# Nanobody substitutions against a DUF736 domain-containing protein

Target, DUF736 domain-containing protein: MATIGTFTKNENGVGFTGAVKTLTLNVKTVKFVPTEGDSERGPDFRIFAAATEFGAAWKKTARETQREYLSVKLDDPSFPAPIYASLVEAEDGSGHNLIWSRRSGD

Starting nanobody, numbered sequentially along the chain: QVQLVESGGGMVQPGGSLRLSCAASGFTFSNYYMSWVRRAPGKGPEWVSTISSTGRKTWYADSVKGRFTISRDNAKNTLYLQMNSLKPEDTALYYCAATDLGDRPKHWGQGTQVTVSS

Predicted starting complex, target first:
Amino acid sequence: MATIGTFTKNENGVGFTGAVKTLTLNVKTVKFVPTEGDSERGPDFRIFAAATEFGAAWKKTARETQREYLSVKLDDPSFPAPIYASLVEAEDGSGHNLIWSRRSGD
Amino acid sequence: QVQLVESGGGMVQPGGSLRLSCAASGFTFSNYYMSWVRRAPGKGPEWVSTISSTGRKTWYADSVKGRFTISRDNAKNTLYLQMNSLKPEDTALYYCAATDLGDRPKHWGQGTQVTVSS
């Protein structure tokens, strides 16, 4: 598992702004933009770099801890495969970390 | 000319209630997320609550959860904040704000004063 980004909640109390960095990605400004929730299965956030949408996120509750987190999918035609991660509040309350893990069966 | 005009402020005793209104004009109200933000004397702005453009989603600062209720009426272009169980620390100038989902609001009102005093 690896931290591939750091985020802070926006001033309007919703959405997040931060950065994503891996060996091949260095996206300095990434935004989680809340959706209206028009569909029960649709994402709770769409994820942008400038005007380019390259991801989505869904609100989840961890069964064992009852903690809320976001399940994140990043995907772009330039990616060899989608990136799956979790956006989790840091234990010290300083912000949110985007934590990558290799998906089982991938 | 975008206008956001807050009203409903006043003086109230601790434990009391007030309902704030924000009348919007000059933009398509139903396309915007709306927020309440407050500024206490000598302090910076503090976000209070946000409501989605359809009203289906609401968000609250921890300091007001369970006491304040944000709502909107898109037919009347009006945003509301029902404030119950008011405390002295809720004393502030309350602004409504409109955002296009950027990280900062695009339009602000002039504010309405809420004073909670024993």
């Amino acid at each position: 598992m690896a931290t591939i980004g750091t985020f802070t909640k926006n001033e309007n109390g919703v959405g997040f702004t931060g950065a994503v960095k891996t060996l091949t990605l260095n996206v300095k400004t990434v935004k989680f933009v809340p959706t209206e929730g028009d569909s029960e299965r649709g994402p709770d956030f769409r994820i942008f770099a400038a005007a380019t949408e390259f991801g989505a996120a869904w609100k989840k509750t961890a069964r064992e801890t009852q903690r809320e987190y976001l399940s994140v999918k990043l995907d772009d035609p330039s990616f060899p495969a989608p990136i799956y991660a979790s956006l989790v509040e840091a234990e010290d309350g300083s912000g949110h970390n985007l934590i990558w893990s290799r998906r089982s069966g991938d | 000319q975008v206008q956001l005009v807050e009203s409903g402020g006043g003086m109230v005793q601790p434990g009391g209630s007030l309902r704030l209104s924000c009348a919007a004009s000059g933009f398509t109200f139903s396309n915007y997320y709306m927020s309440w933000v407050r500024r206490a004397p000598g302090k910076g702005p503090e976000w209070v609550s946000t409501i989605s453009s359809t009203g289906r989603k609401t968000w609250y600062a921890d300091s007001v959860k369970g006491r304040f209720t944000i709502s909107r009426d898109n037919a009347k272009n009006t945003l509301y904040l029902q404030m119950n169980s008011l405390k002295p620390e809720d004393t502030a100038l309350y602004y409504c704000a409109a955002t296009d989902l950027g990280d900062r609001p695009k339009h602000w009102g002039q504010g309405t004063q809420v004073t909670v005093s024993s």

All structures and binding effects here are computed estimates that await experimental confirmation.

## 1. Y33D and R56Y

In silico, Y33D with R56Y should lower affinity for the target. In the starting binder, CDR1 residue Y33 rests against target P34 and E36 and hydrogen-bonds to the T35 backbone, while CDR2 residue R56 forms a salt bridge with target D38. The variant cannot be placed reliably, and the starting design remains the current lead.

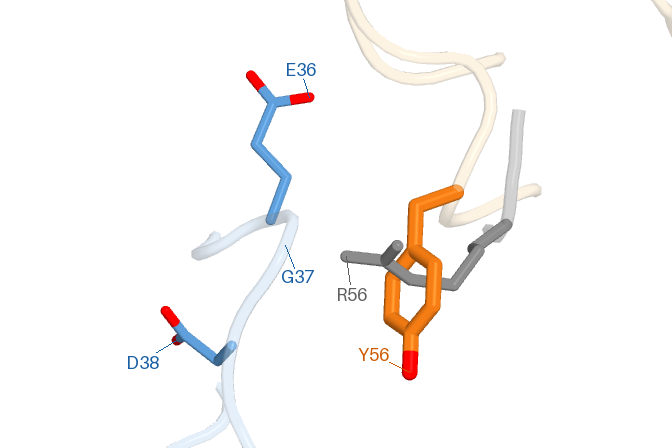
R56Y near target E36, G37 and D38, with the old side chain gray, the new one orange and target residues blue. These views use one predicted model apiece and draw its polar contacts as dashes; the text counts only contacts that most of the models share.

## 2. K57R and D103G

The binder with K57R and D103G is a stronger predicted hit than the current lead. In CDR2, R57 trades lysine's salt bridge with target D44 for a hydrogen bond to the T35 backbone. In CDR3, G103 removes a negative charge near target E11, possibly easing repulsion. Binder T99 gains a hydrogen bond to target N12, and R56 loses its salt bridge. Both substitutions carry forward.

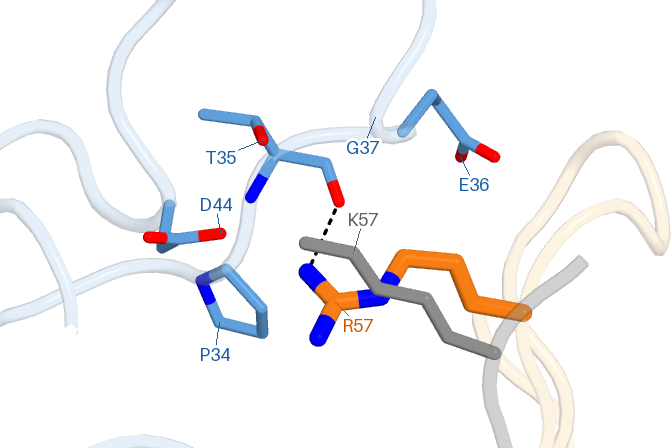
K57R near target T35, E36 and D44.

## 3. R57L

R57L is predicted to weaken binding sharply. Leucine cannot supply arginine's side-chain hydrogen bond to the target T35 backbone, and no dependable binding mode emerges. The site appears to prefer a long, polar donor, and R57 stays.

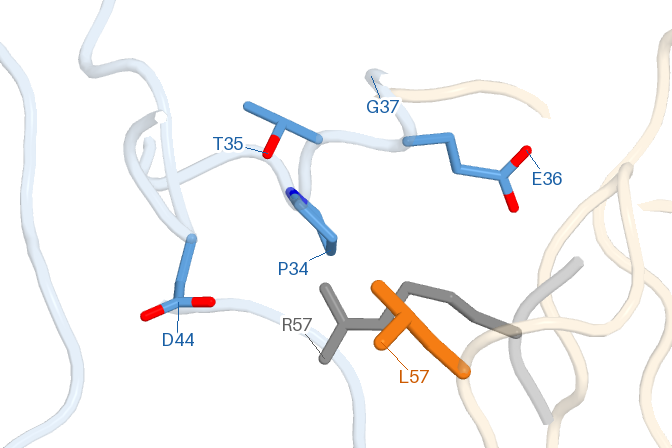
R57L near target T35, E36 and D44.

## 4. R57Y and G102E

In silico, R57Y with G102E should lower affinity. Y57 still lies against target E36 but loses the bond to T35, and binder Y33 and W59 lose contacts with target P34. A new salt bridge from CDR3 residue E102 to target K31 apparently does not compensate. Neither substitution is kept.

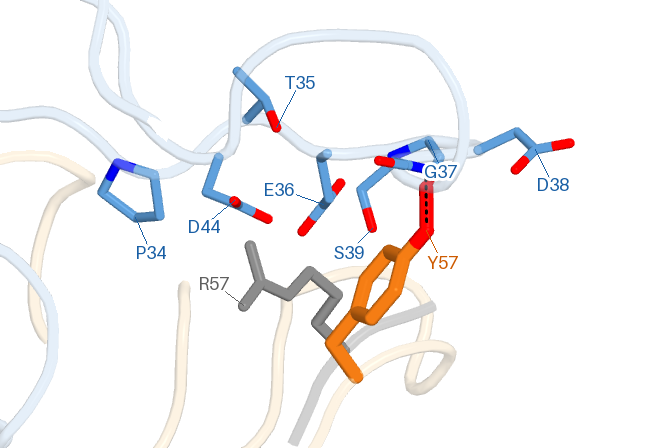
R57Y near target P34, T35, E36 and D44.

## 5. T99S and P105A

With T99S and P105A in CDR3, the binder is a stronger computed hit and becomes the current lead. S99 keeps the hydrogen bond to target N12 without threonine's packing, and A105 gives up proline's glancing contact with target E11. These contacts do not explain the gain.

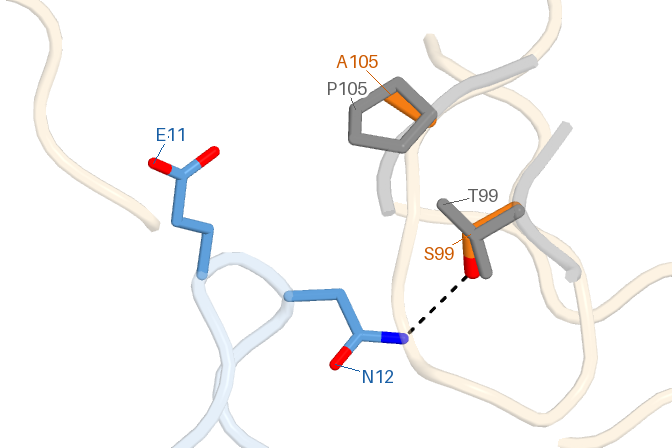
T99S and P105A near target E11 and N12.

## 6. Y33D and R56Y

On this background, Y33D with R56Y greatly weakens predicted binding. In the current lead, Y33 contacts target V14 and P34, and R56 bonds to the target G37 backbone. The variant has no trustworthy placement and is dropped. Aspartate may suit that nonpolar patch poorly, though its effect is not isolated.

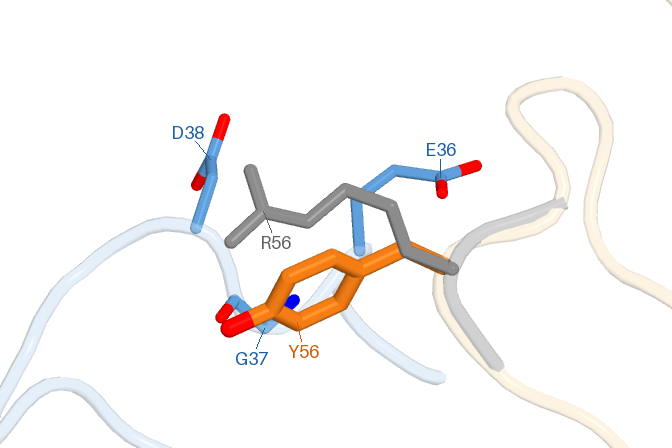
R56Y, overlaid on the earlier design's pose, near target E36, G37 and D38.

## 7. Y33L

In silico, Y33L should raise affinity. Leucine only grazes target N12 and P34, giving up tyrosine's packing and its bond to the P34 backbone, but the binder's T54 backbone gains a hydrogen bond to target E36. The smaller side chain may let CDR2 settle more favorably. L33 carries forward.

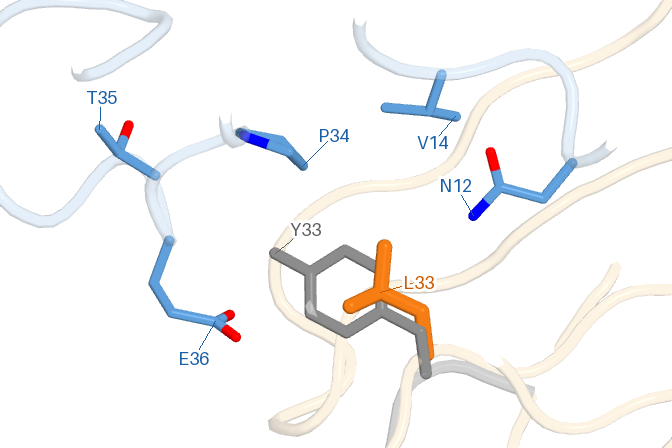
Y33L near target N12, V14, P34 and E36.

## 8. T54S and L101P

The binder with T54S and L101P is a predicted hit comparable to the current lead, which stays. In CDR2, S54 preserves threonine's hydrogen bonds to target E36, though not its packing. In CDR3, P101 loosens the contact with target V33. Binder S53 also loses a bond to E36, at little apparent net cost.

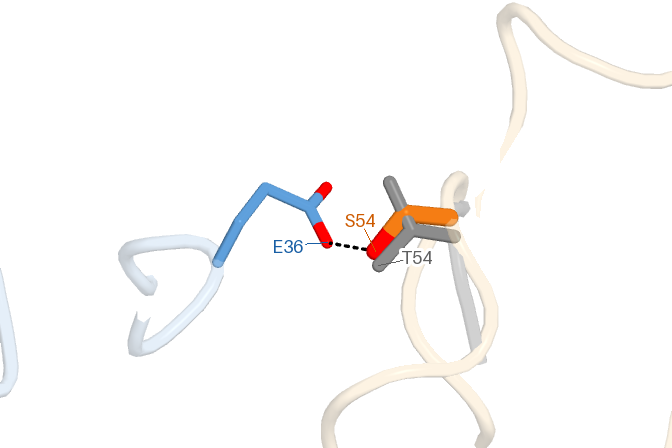
T54S beside target E36.

## 9. T50S and G102F

T50S with G102F weakens modelled binding. In CDR2, S50 retains the bond to the target N12 backbone but no longer rests on V14. F102 spreads across target K31, V33 and F48 while losing glycine's backbone bond to N10. The added nonpolar contact brings no net benefit, and the pair is dropped.

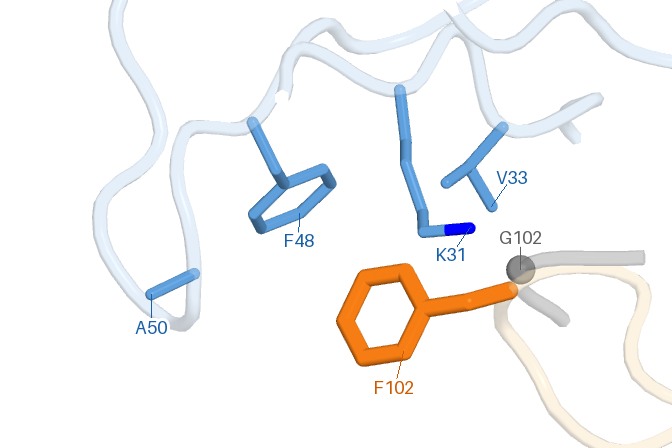
G102F near target K31, V33 and F48.

## 10. G102L

In silico, G102L should lower affinity. Leucine leans on target K31, but glycine's backbone hydrogen bonds to target N10 and K31 disappear. A bulky side chain probably hinders the loop's close approach, and G102 stays.

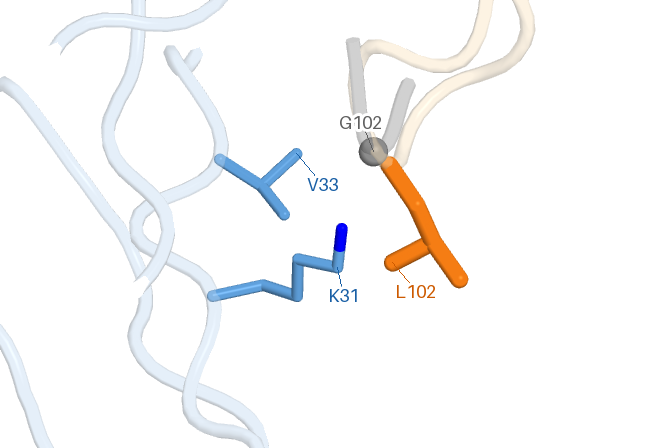
G102L near target K31 and V33.

## 11. R56Y and G102L

The binder with R56Y and G102L is a much weaker predicted hit than the current lead. Y56 lies against target G37 and D38, replacing arginine's light contact with that loop, and L102 again loses the backbone bonds. The drop exceeds that of G102L alone, suggesting that positive charge helps near this acidic loop. Neither is kept.

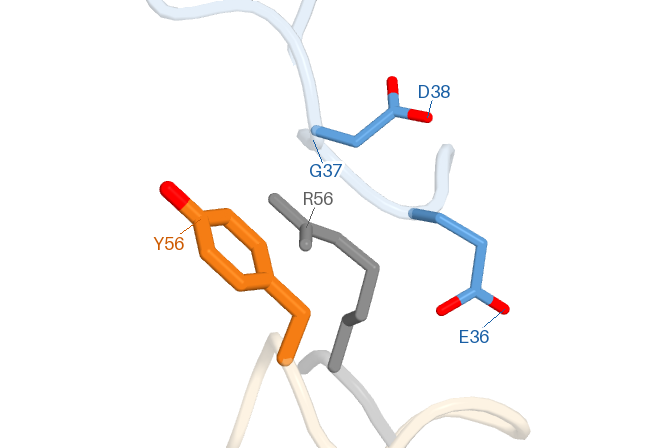
R56Y near target E36, G37 and D38.

## 12. S35R

S35R is expected to weaken binding severely. This CDR1 serine only brushes target N12, whereas arginine presses against it. Binder S99 loses its bond to N12, and binder T50 its contact with target V14. Crowding is the likely cause, and S35 stays.

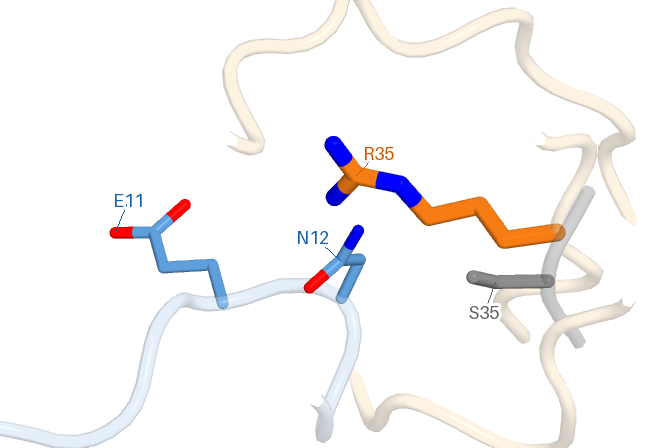
S35R near target E11 and N12.

## 13. T54S and A105W

In silico, T54S with A105W should raise affinity. Where alanine makes no lasting contact, W105 hydrogen-bonds to target E11 and covers E11 and N12. S54 keeps threonine's contacts with target E36, while binder G102 loses its bond to target N10. Tryptophan plausibly contributes, but is not tested alone. This design becomes the current lead.

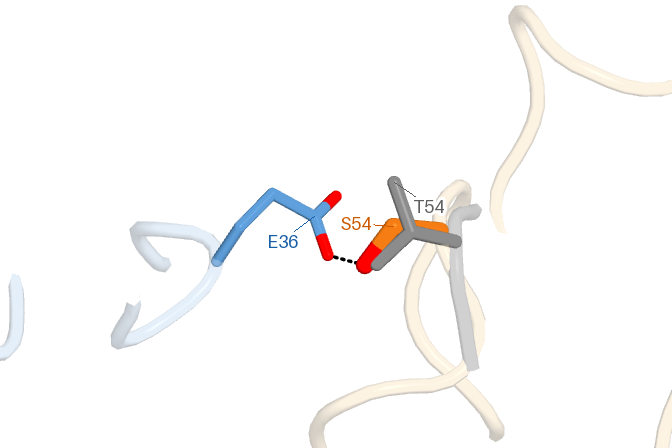
T54S beside target E36.

## 14. R57L and W105F

With R57L and W105F, the binder is a weaker computed hit than the current lead. L57 still touches target E36 but loses the bonds to the T35 and D44 backbones. F105 keeps the packing on target E11 and N12, bonding to E11 through its backbone now that the indole donor is gone. Neither carries forward.

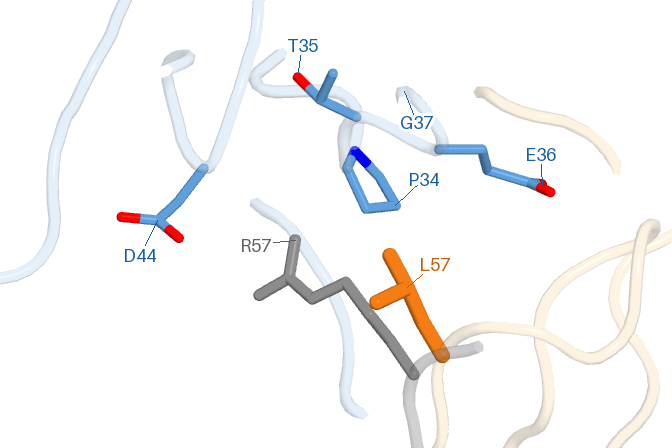
R57L near target T35, E36 and D44.

## 15. T50H and S52K

T50H with S52K strongly weakens predicted binding. In the current lead, these small CDR2 residues hydrogen-bond to the target N12 backbone and to target E36, respectively. Larger side chains may not fit, although the variant's placement is too uncertain to show this. Both are dropped.

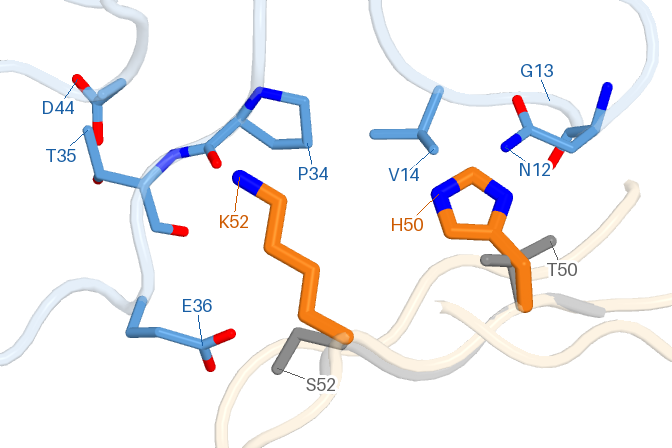
T50H and S52K, overlaid on the earlier design's pose, near target N12, V14 and E36.

## 16. S52E

In silico, S52E should lower affinity. Serine's hydrogen bond to target E36 is lost, and binder S53 and S54 also lose bonds to it. A longer, negative side chain probably disturbs the cradle around this glutamate. S52 stays.

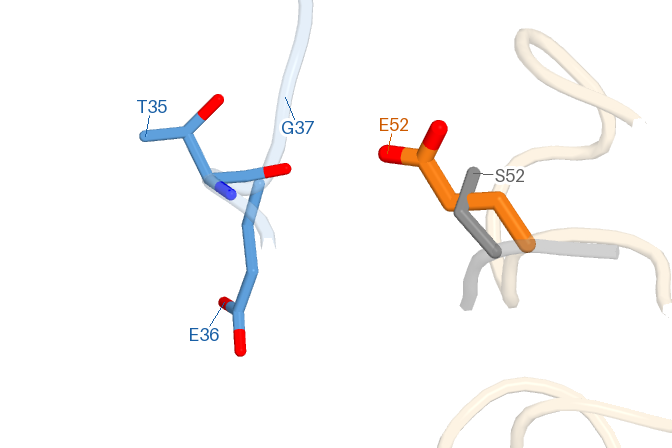
S52E near target T35, E36 and G37.

## 17. S52E and S54K

The binder with S52E and S54K is a weaker predicted hit than the current lead. E52 puts a negative charge beside target E36, and K54 touches E36 without serine's hydrogen bonds. The added positive charge does not appear to offset the repulsion, and the pair is set aside.

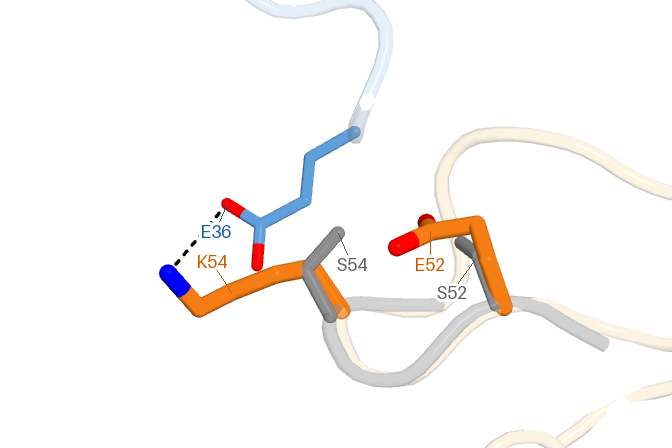
S52E and S54K beside target E36.

## 18. S52D and R56P

S52D with R56P greatly weakens modelled binding. D52 only skims target E36, P56 rests on target G37, and binder S54 loses its hold on E36. An acid at 52 again seems unsuitable, and proline may also distort the loop. The current lead is unchanged.

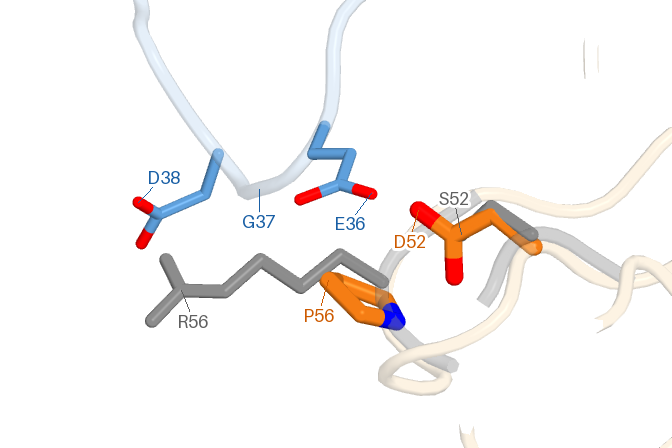
S52D and R56P near target E36, G37 and D38.

## 19. S54K

In silico, S54K should leave affinity about the same. Lysine loses the hydroxyl bond to target E36 but keeps the backbone bond and packing, and the binder's R56 backbone gains a bond to E36. This tolerance points to S52E as the main liability in design 17. S54 stays.

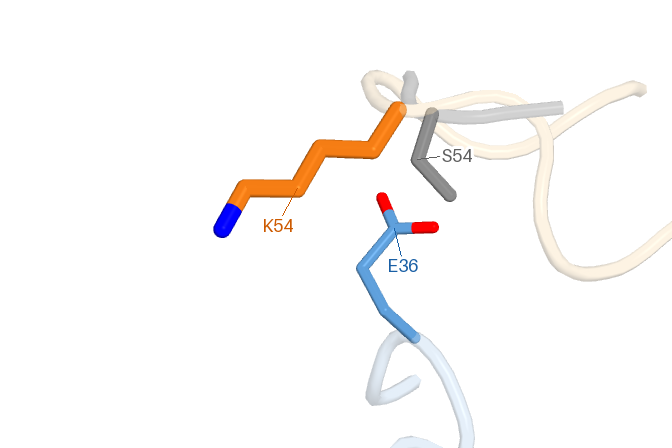
S54K beside target E36.

## Final design and what the target favors

Design 13 is the best overall and is predicted to bind far better than the start, with a confidently modelled interface. Relative to the start, it carries Y33L, T54S, K57R, T99S, D103G and P105W.

Final sequence: QVQLVESGGGMVQPGGSLRLSCAASGFTFSNYLMSWVRRAPGKGPEWVSTISSSGRRTWYADSVKGRFTISRDNAKNTLYLQMNSLKPEDTALYYCAASDLGGRWKHWGQGTQVTVSS

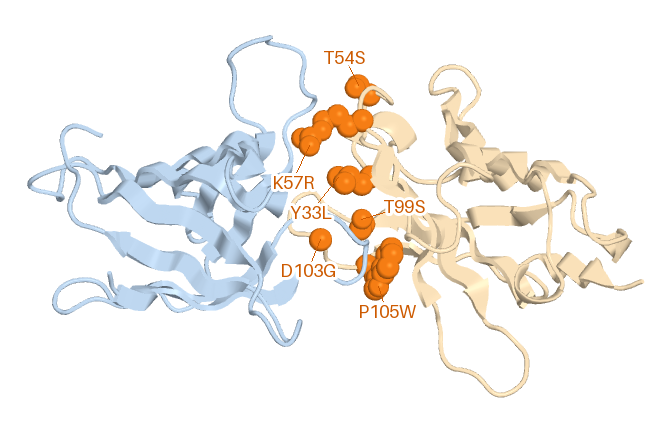
The final complex, with the target pale blue, the binder pale orange and side chains that differ from the start as orange spheres.

The predictions favor a binder that grips two target loops. Around target E36, binder S52, S53 and S54 supply hydrogen bonds, with a small hydroxyl preferred at 52 and more freedom at 54. Arginine at 57 reaches the target T35 and D44 backbones, arginine outperforms tyrosine at 56, and leucine outperforms tyrosine at 33.

Around target E11 and N12, the favored binder uses framework W47, small hydroxyl residues at 50 and 99, and tryptophan at 105. Binder W59 and L101 add nonpolar contact with target V14, P34 and V33, while glycine at 102 bonds through its backbone to target K31.

The predictions disfavor acids at binder position 52, leucine at 57, arginine at 35 and bulky residues at 102, as well as the pairs Y33D with R56Y and T50H with S52K. Extra packing tends not to pay when it displaces hydrogen bonds.